Fitting a nanobody to an alanine-rich helix on a bacterial acyltransferase

The starting design was a 116-residue nanobody set against a helical stretch of 1-acyl-sn-glycerol-3-phosphate acyltransferase from Micrococcales. All structures and binding effects described here were predicted by computer, and none was measured in a lab.

Target sequence: MAARSRGQRVQPDDIYRWGPIWSRRVGWALDHLWWNTEVHGAANVPTTGPVIIASNHTGIVDGPVLHGALPRGSHVLVKQEFFDSKIGFLMTWAGQIPVDRASGRAALAVAKAMLDEGRVVGIFPEGTRGRGDVSEVRAGVAWLAVNTGAPVVPAACLGTRRSGDTRGYVPPPRAKLHVVLGEPIPMAMPDGATRRERMSHAMDAIGAGLAAHVATAVALTGVALPASASDPTTAGSGPDPVGPIDSVGLAPGEKGE

Starting nanobody: QVQLQESGGGLVQAGGSLRLSCVASGRPISKYVMVWFRQAPGKERKFVAAIYREYTFYAESVKGRFTISRDNAKNTVHLQMNSLKPEDTAVYYCHSYDEDDEPQYWGKGTQVTVSS

Predicted complex (target, then binder):
């Protein structure tokens, strides 16, 4: 496998297949030694064959946190700017898949190649860090699911960014984080569906399934998503609801519908 | 404010059926994720089933036996539980997720006991 220069399309041969072996263990150490990550539902990830892990995305560390929480090594689609940093060679050696605006289609082709080899691919269907409530799903995850037939396992990363934190926030040492892995999202279509119908259905099912899973994960852990305030940090921090899961909810706030 | 009230629990023999209901007030359930959880004595609360829009989701342990549905006109979510097993014995809770990071809404729970 060869490193590529900036601006060239990523190719399947650029991805180190052995990279996830060591990098998952590094992710594990970050999750359990540096931070204090609880992993729920790891048994929901098929032990063999291709798997798409679709996760909400709120914090800059969601990639390594997710990767280290999985029971198998994975190839995560990661923004190109992380590969361009001084330590970006570690991302390359870890076997992760770079994505930018110029290489998005190429990155999906590489992800498909990994899935065709029976590997695990991690993807953040929202395409960017946000509230993590899965308000929109990009076509890339649906394209992978339709074209590979790989099961889509929803994941929720919680606690990696809190209300009022910037998008570049890095949790302090020993911070309590959560990764919640759910049952594969049902996406079956009747025979005879057109490709466009399969794509549209997959997008909608993945979006709904991940949204339902994130809601379930919030309820299970008691860890709230970041507030829906503007992109700049906003002084709207409420109490962190990391507490008793069995608590009855308080009066509702603004719901936005 | 949102209030949830579960009903329909009881004692049933293995292989029997029960239908749980969760009546919501304060918000239309059609716009939110509605989830059933269960908690056995001394155990952690576990996911059972969820409904969002036209999609339903189930834990593997209940798939094929339980059916979640909703009645938007009555603002009620149902959990039809068939082929009950002693392992299904638990308090069943209805839950509604609020997107605005407000505290989560839970019902008080309804006891389901399955005797062998």

Numbering runs sequentially along each chain, not by an antibody scheme. Every residue named here up to 116 belongs to the nanobody, and every higher one to the target.

The target's helix presented a run of alanines, whose small side chains let larger groups come close. From CDR2, Y52 lay against A208 and A211, Y55 covered D204, A205 and A208, and F57 touched P186, A208, G209 and A212. V33 in CDR1 met A212 and A215. Further along, Y97 in CDR3 rested on A215 and V218, while F37, F47, H95 and W106 gathered around T216 and A219. Charged residues lined the edges, including a salt bridge from R53 to the target's D204.

The first step was E99L in CDR3, and predicted binding was stronger. The glutamate had made a backbone hydrogen bond to the target's R131, but its negative charge sat near D133. Leucine lay against A211 and V214 and made a backbone hydrogen bond to R129. The pose shifted, and Y55 picked up a contact with H201. Trading a likely repulsion for nonpolar contact plausibly explains the gain. This design became the reference, the best so far and the base for the next swap.

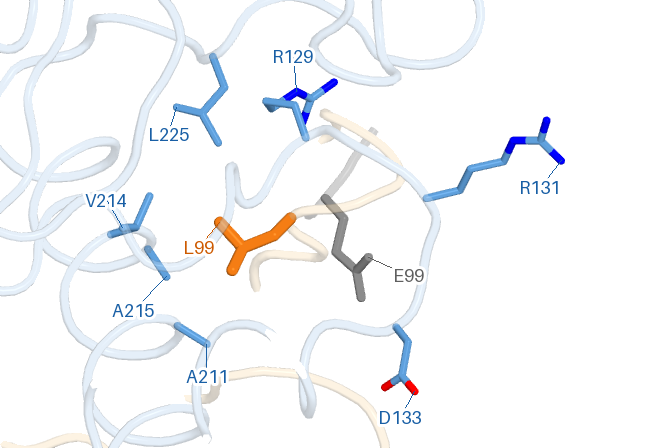
E99L, with the old side chain in gray, the new one in orange and target residues, including R129, R131, D133, A211 and V214, in blue. Only one of the repeated predictions is pictured each time, with dashes for its possible hydrogen bonds; the text goes by what most predictions agree on, which may be fewer bonds.

Next came E102L, also in CDR3, which was computed to be strongly unfavorable. The glutamate had rested against the target's A227, whereas the leucine variant could not be placed reliably on the target. Leucine would seem a reasonable neighbor for alanine, so the old contact did not explain the loss. The reference kept its glutamate.

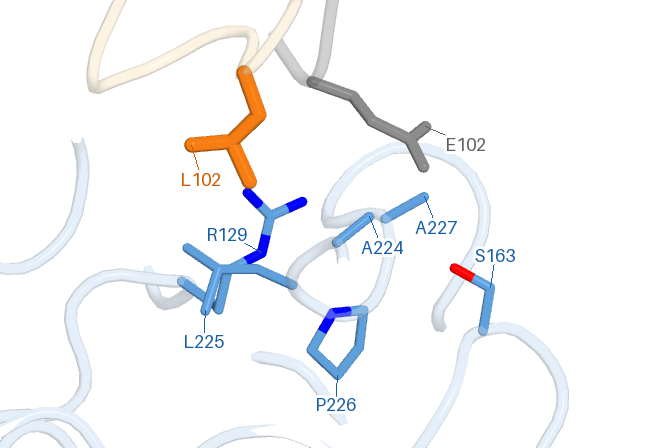
E102L overlaid on the earlier design's pose, with target residues including A224, L225, P226 and A227.

With Y97R, predicted binding was much weaker. The tyrosine ring had covered A215 and V218 on the target's helix, and the arginine variant had no dependable bound position. A flexible, charged side chain is probably a poor substitute for a flat ring on a patch that offers it no acidic partner. Y97 stayed.

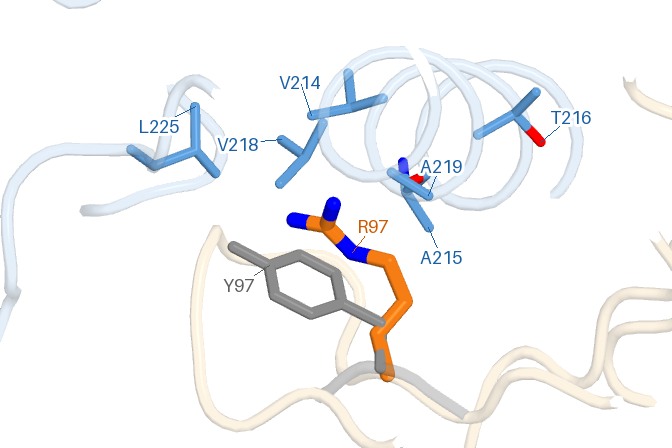
Y97R overlaid on the earlier design's pose, with target residues including A215, V218 and A219.

The following step combined D101S and E102L in CDR3, and the pair was computed to be favorable. Neither aspartate nor serine at 101 held a lasting contact with the target. Where E102 had touched A227, leucine reached both A227 and L225, a good nonpolar match. Since E102L had fared badly alone, the serine evidently changed how the leucine was tolerated, perhaps through the loop's shape or charge. D101S was never tried alone, so its independent effect remained unknown. Both swaps entered the reference.

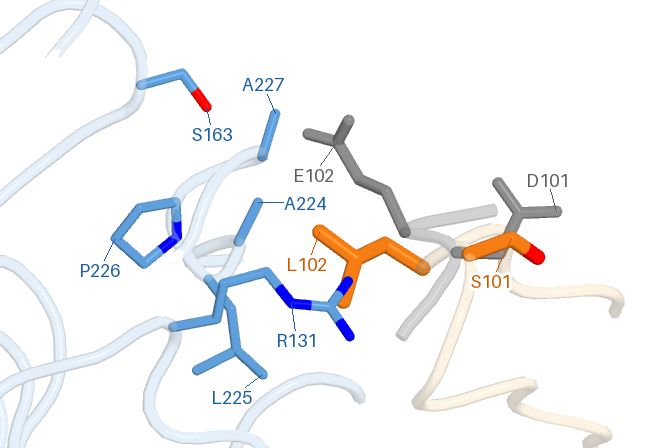
D101S and E102L, with target residues including R131, L225, P226 and A227.

In CDR2, Y52G left predicted binding far weaker. Tyrosine had lain across the target's A208 and A211, and with glycine the modelled complex became uncertain. Removing the side chain presumably left those alanines uncovered, and may also have loosened the loop. The swap was dropped.

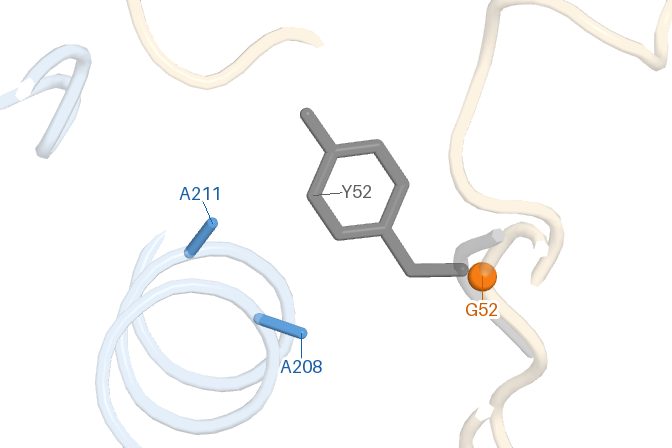
Y52G overlaid on the earlier design's pose, with target residues A208 and A211.

Y52F, at the same position, was computed to be highly unfavorable. Phenylalanine still touched A208 and A211, but the nanobody's pose moved. The side chains differ only by a hydroxyl, which suggests that this group helped set the position of the ring or loop, although the contacts revealed no target partner for it. The reference held on to tyrosine.

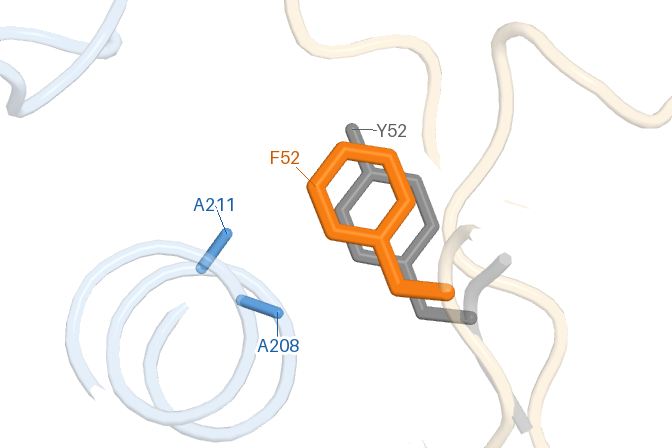
Y52F beside target residues A208 and A211.

Back in CDR3, L99H weakened predicted binding. In the reference, leucine sat against the target's A211, while histidine only grazed T128 and R129. The pose shifted, and a contact gained between Q104 and V218 did not make up the difference. Taken with the original glutamate, this suggested that a nonpolar side chain served position 99 better than a polar one. Leucine remained.

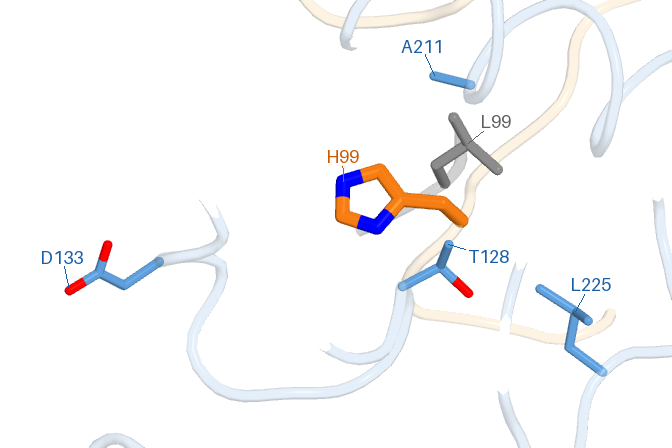
L99H with target residues T128, D133, A211 and L225.

Shortening a CDR3 side chain with L102V was computed to be unfavorable. Leucine had nestled against the target's L225 and A227, but valine merely brushed A224 and L225. Valine is also nonpolar, so the likely shortfall was reach, as it is one carbon shorter and branches nearer the backbone. L102 was kept.

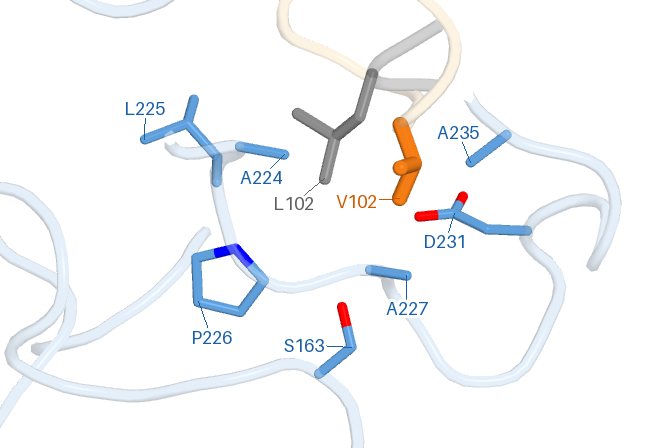
L102V with the old binder overlaid on the new pose, showing target residues including A224, L225 and A227.

Y52Q returned to CDR2, and predicted binding was much weaker. The tyrosine's contacts with A208 and A211 gave way to a complex with no trustworthy arrangement. Glutamine can form hydrogen bonds but has no ring, while phenylalanine had offered the ring without the polar tip. With glycine faring badly too, the position appeared to need both features of tyrosine, which stayed in place.

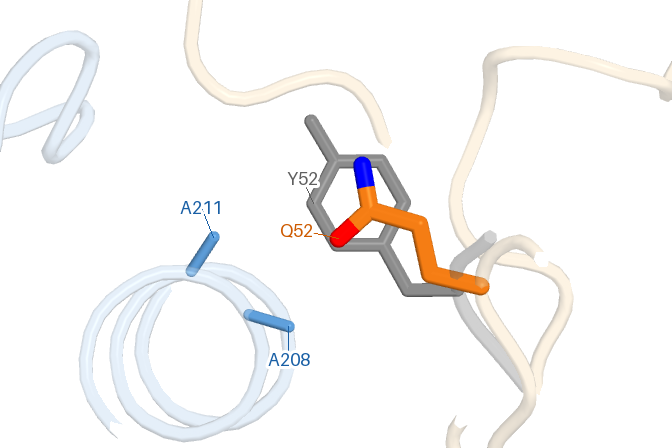
Y52Q overlaid on the earlier design's pose, next to target residues A208 and A211.

The CDR3 swap P103E was computed to be favorable. Neither proline nor glutamate made a persistent contact with the target. Elsewhere, the design actually lost a salt bridge between K63 and the target's E183, along with a contact between Y97 and L225, so the contacts did not account for the gain. Removing proline's backbone constraint may have let the loop settle differently. P103E joined the reference.

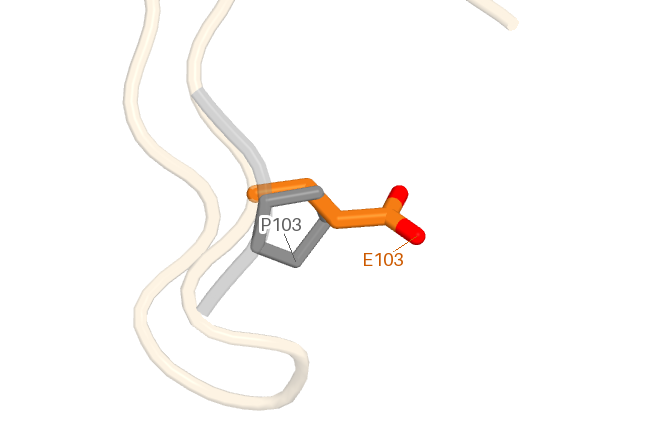
P103E, with no target residue near enough to be drawn.

Predicted binding was weaker after Y55L in CDR2. Leucine touched the same target residues as tyrosine had: D204, A205 and A208. A broad ring with a polar tip may suit this partly charged end of the helix better than a branched hydrocarbon, but the contacts alone did not distinguish them. The swap was not carried forward.

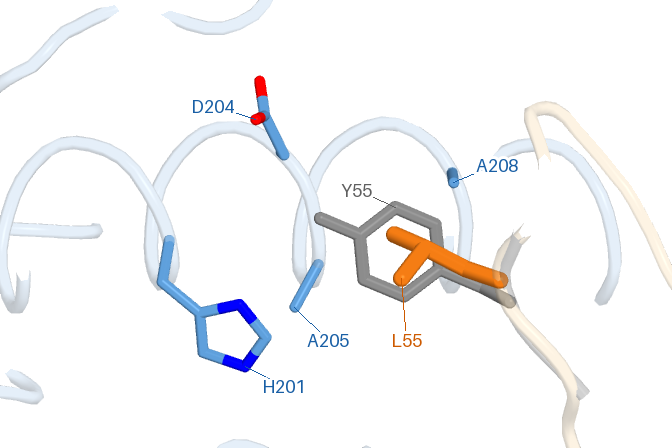
Y55L with target residues H201, D204, A205 and A208.

V33T in CDR1 was computed to be very unfavorable. Threonine kept valine's contacts with the target's A212 and A215, and L102 even regained a contact with A227. The two side chains are nearly the same shape, but threonine has a hydroxyl in place of a methyl. Pressing that polar group against alanine side chains, which cannot hydrogen bond with it, was the probable cost. Valine was retained.

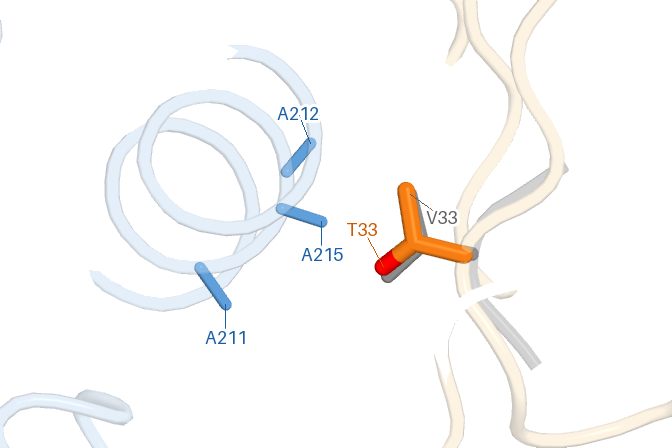
V33T beside target residues A211, A212 and A215.

Y97F in CDR3 left predicted binding essentially unchanged. Phenylalanine covered the target's A215 and V218 just as tyrosine had. Together with the arginine result, this implied that the ring did the work here and the hydroxyl was dispensable, unlike at position 52. The reference stayed as it was.

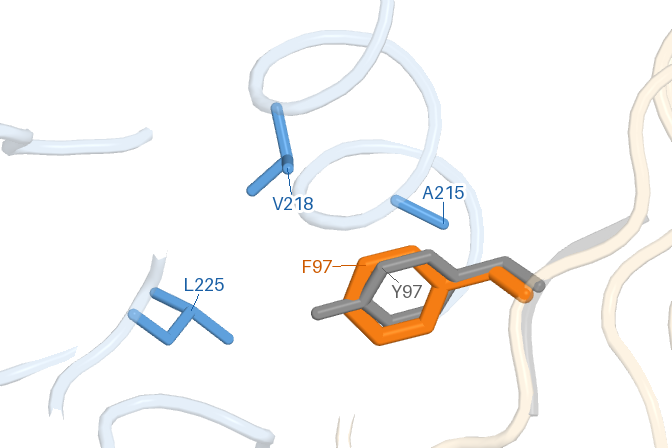
Y97F with target residues A215, V218 and L225.

The CDR2 swap Y58R was computed to be roughly neutral. Both tyrosine and arginine only skimmed the target's E183. Arginine could in principle pair with that glutamate, but no salt bridge appeared, probably because the position lay too far out on the rim. The swap was not adopted.

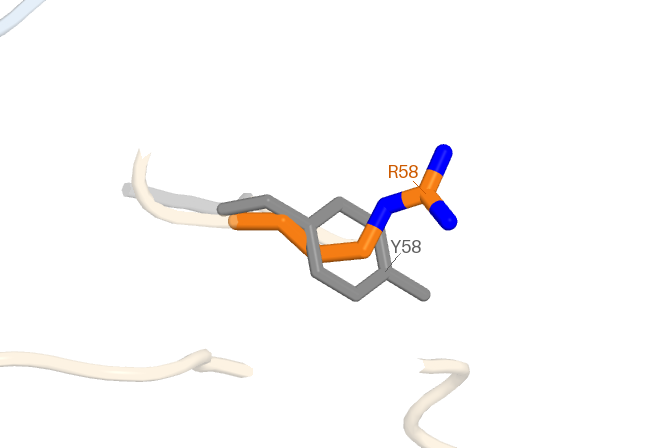
Y58R, with no target residue within drawing range.

The best design overall carried E99L, D101S, E102L and P103E, all in CDR3. Its predicted binding was much stronger than that of the starting nanobody, and its interface was modelled with confidence. The aromatic cover over the helix persisted, with F37 and R45 also touching L220. In this model, L99 and D100 made backbone hydrogen bonds to the target's R131, and L102 lay against R131 and L225.

Final nanobody: QVQLQESGGGLVQAGGSLRLSCVASGRPISKYVMVWFRQAPGKERKFVAAIYREYTFYAESVKGRFTISRDNAKNTVHLQMNSLKPEDTAVYYCHSYDLDSLEQYWGKGTQVTVSS

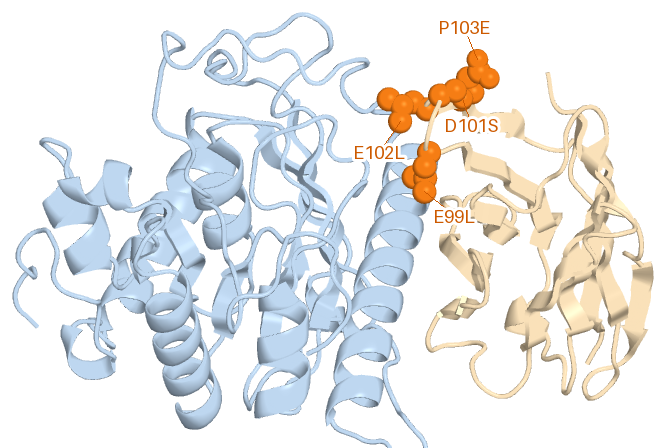
The whole final complex, with the target in pale blue, the nanobody in pale orange and the side chains that differ from the start as orange spheres.

For this target, the predictions favor close, largely nonpolar cover along the helix from D204 to L220. That means tyrosine specifically at nanobody position 52, tyrosine over leucine at 55, nonpolar valine at 33, and either tyrosine or phenylalanine at 97. F37, F47, F57, H95 and W106 also line the interface, though they were never varied. In CDR3, the predictions favor leucine at 99, leucine at 102 when accompanied by serine at 101, and glutamate over proline at 103. They argue against an acid near the target's D133, polar or charged replacements for the groups facing the helix's alanines, and a side chain at 102 too short to settle against L225.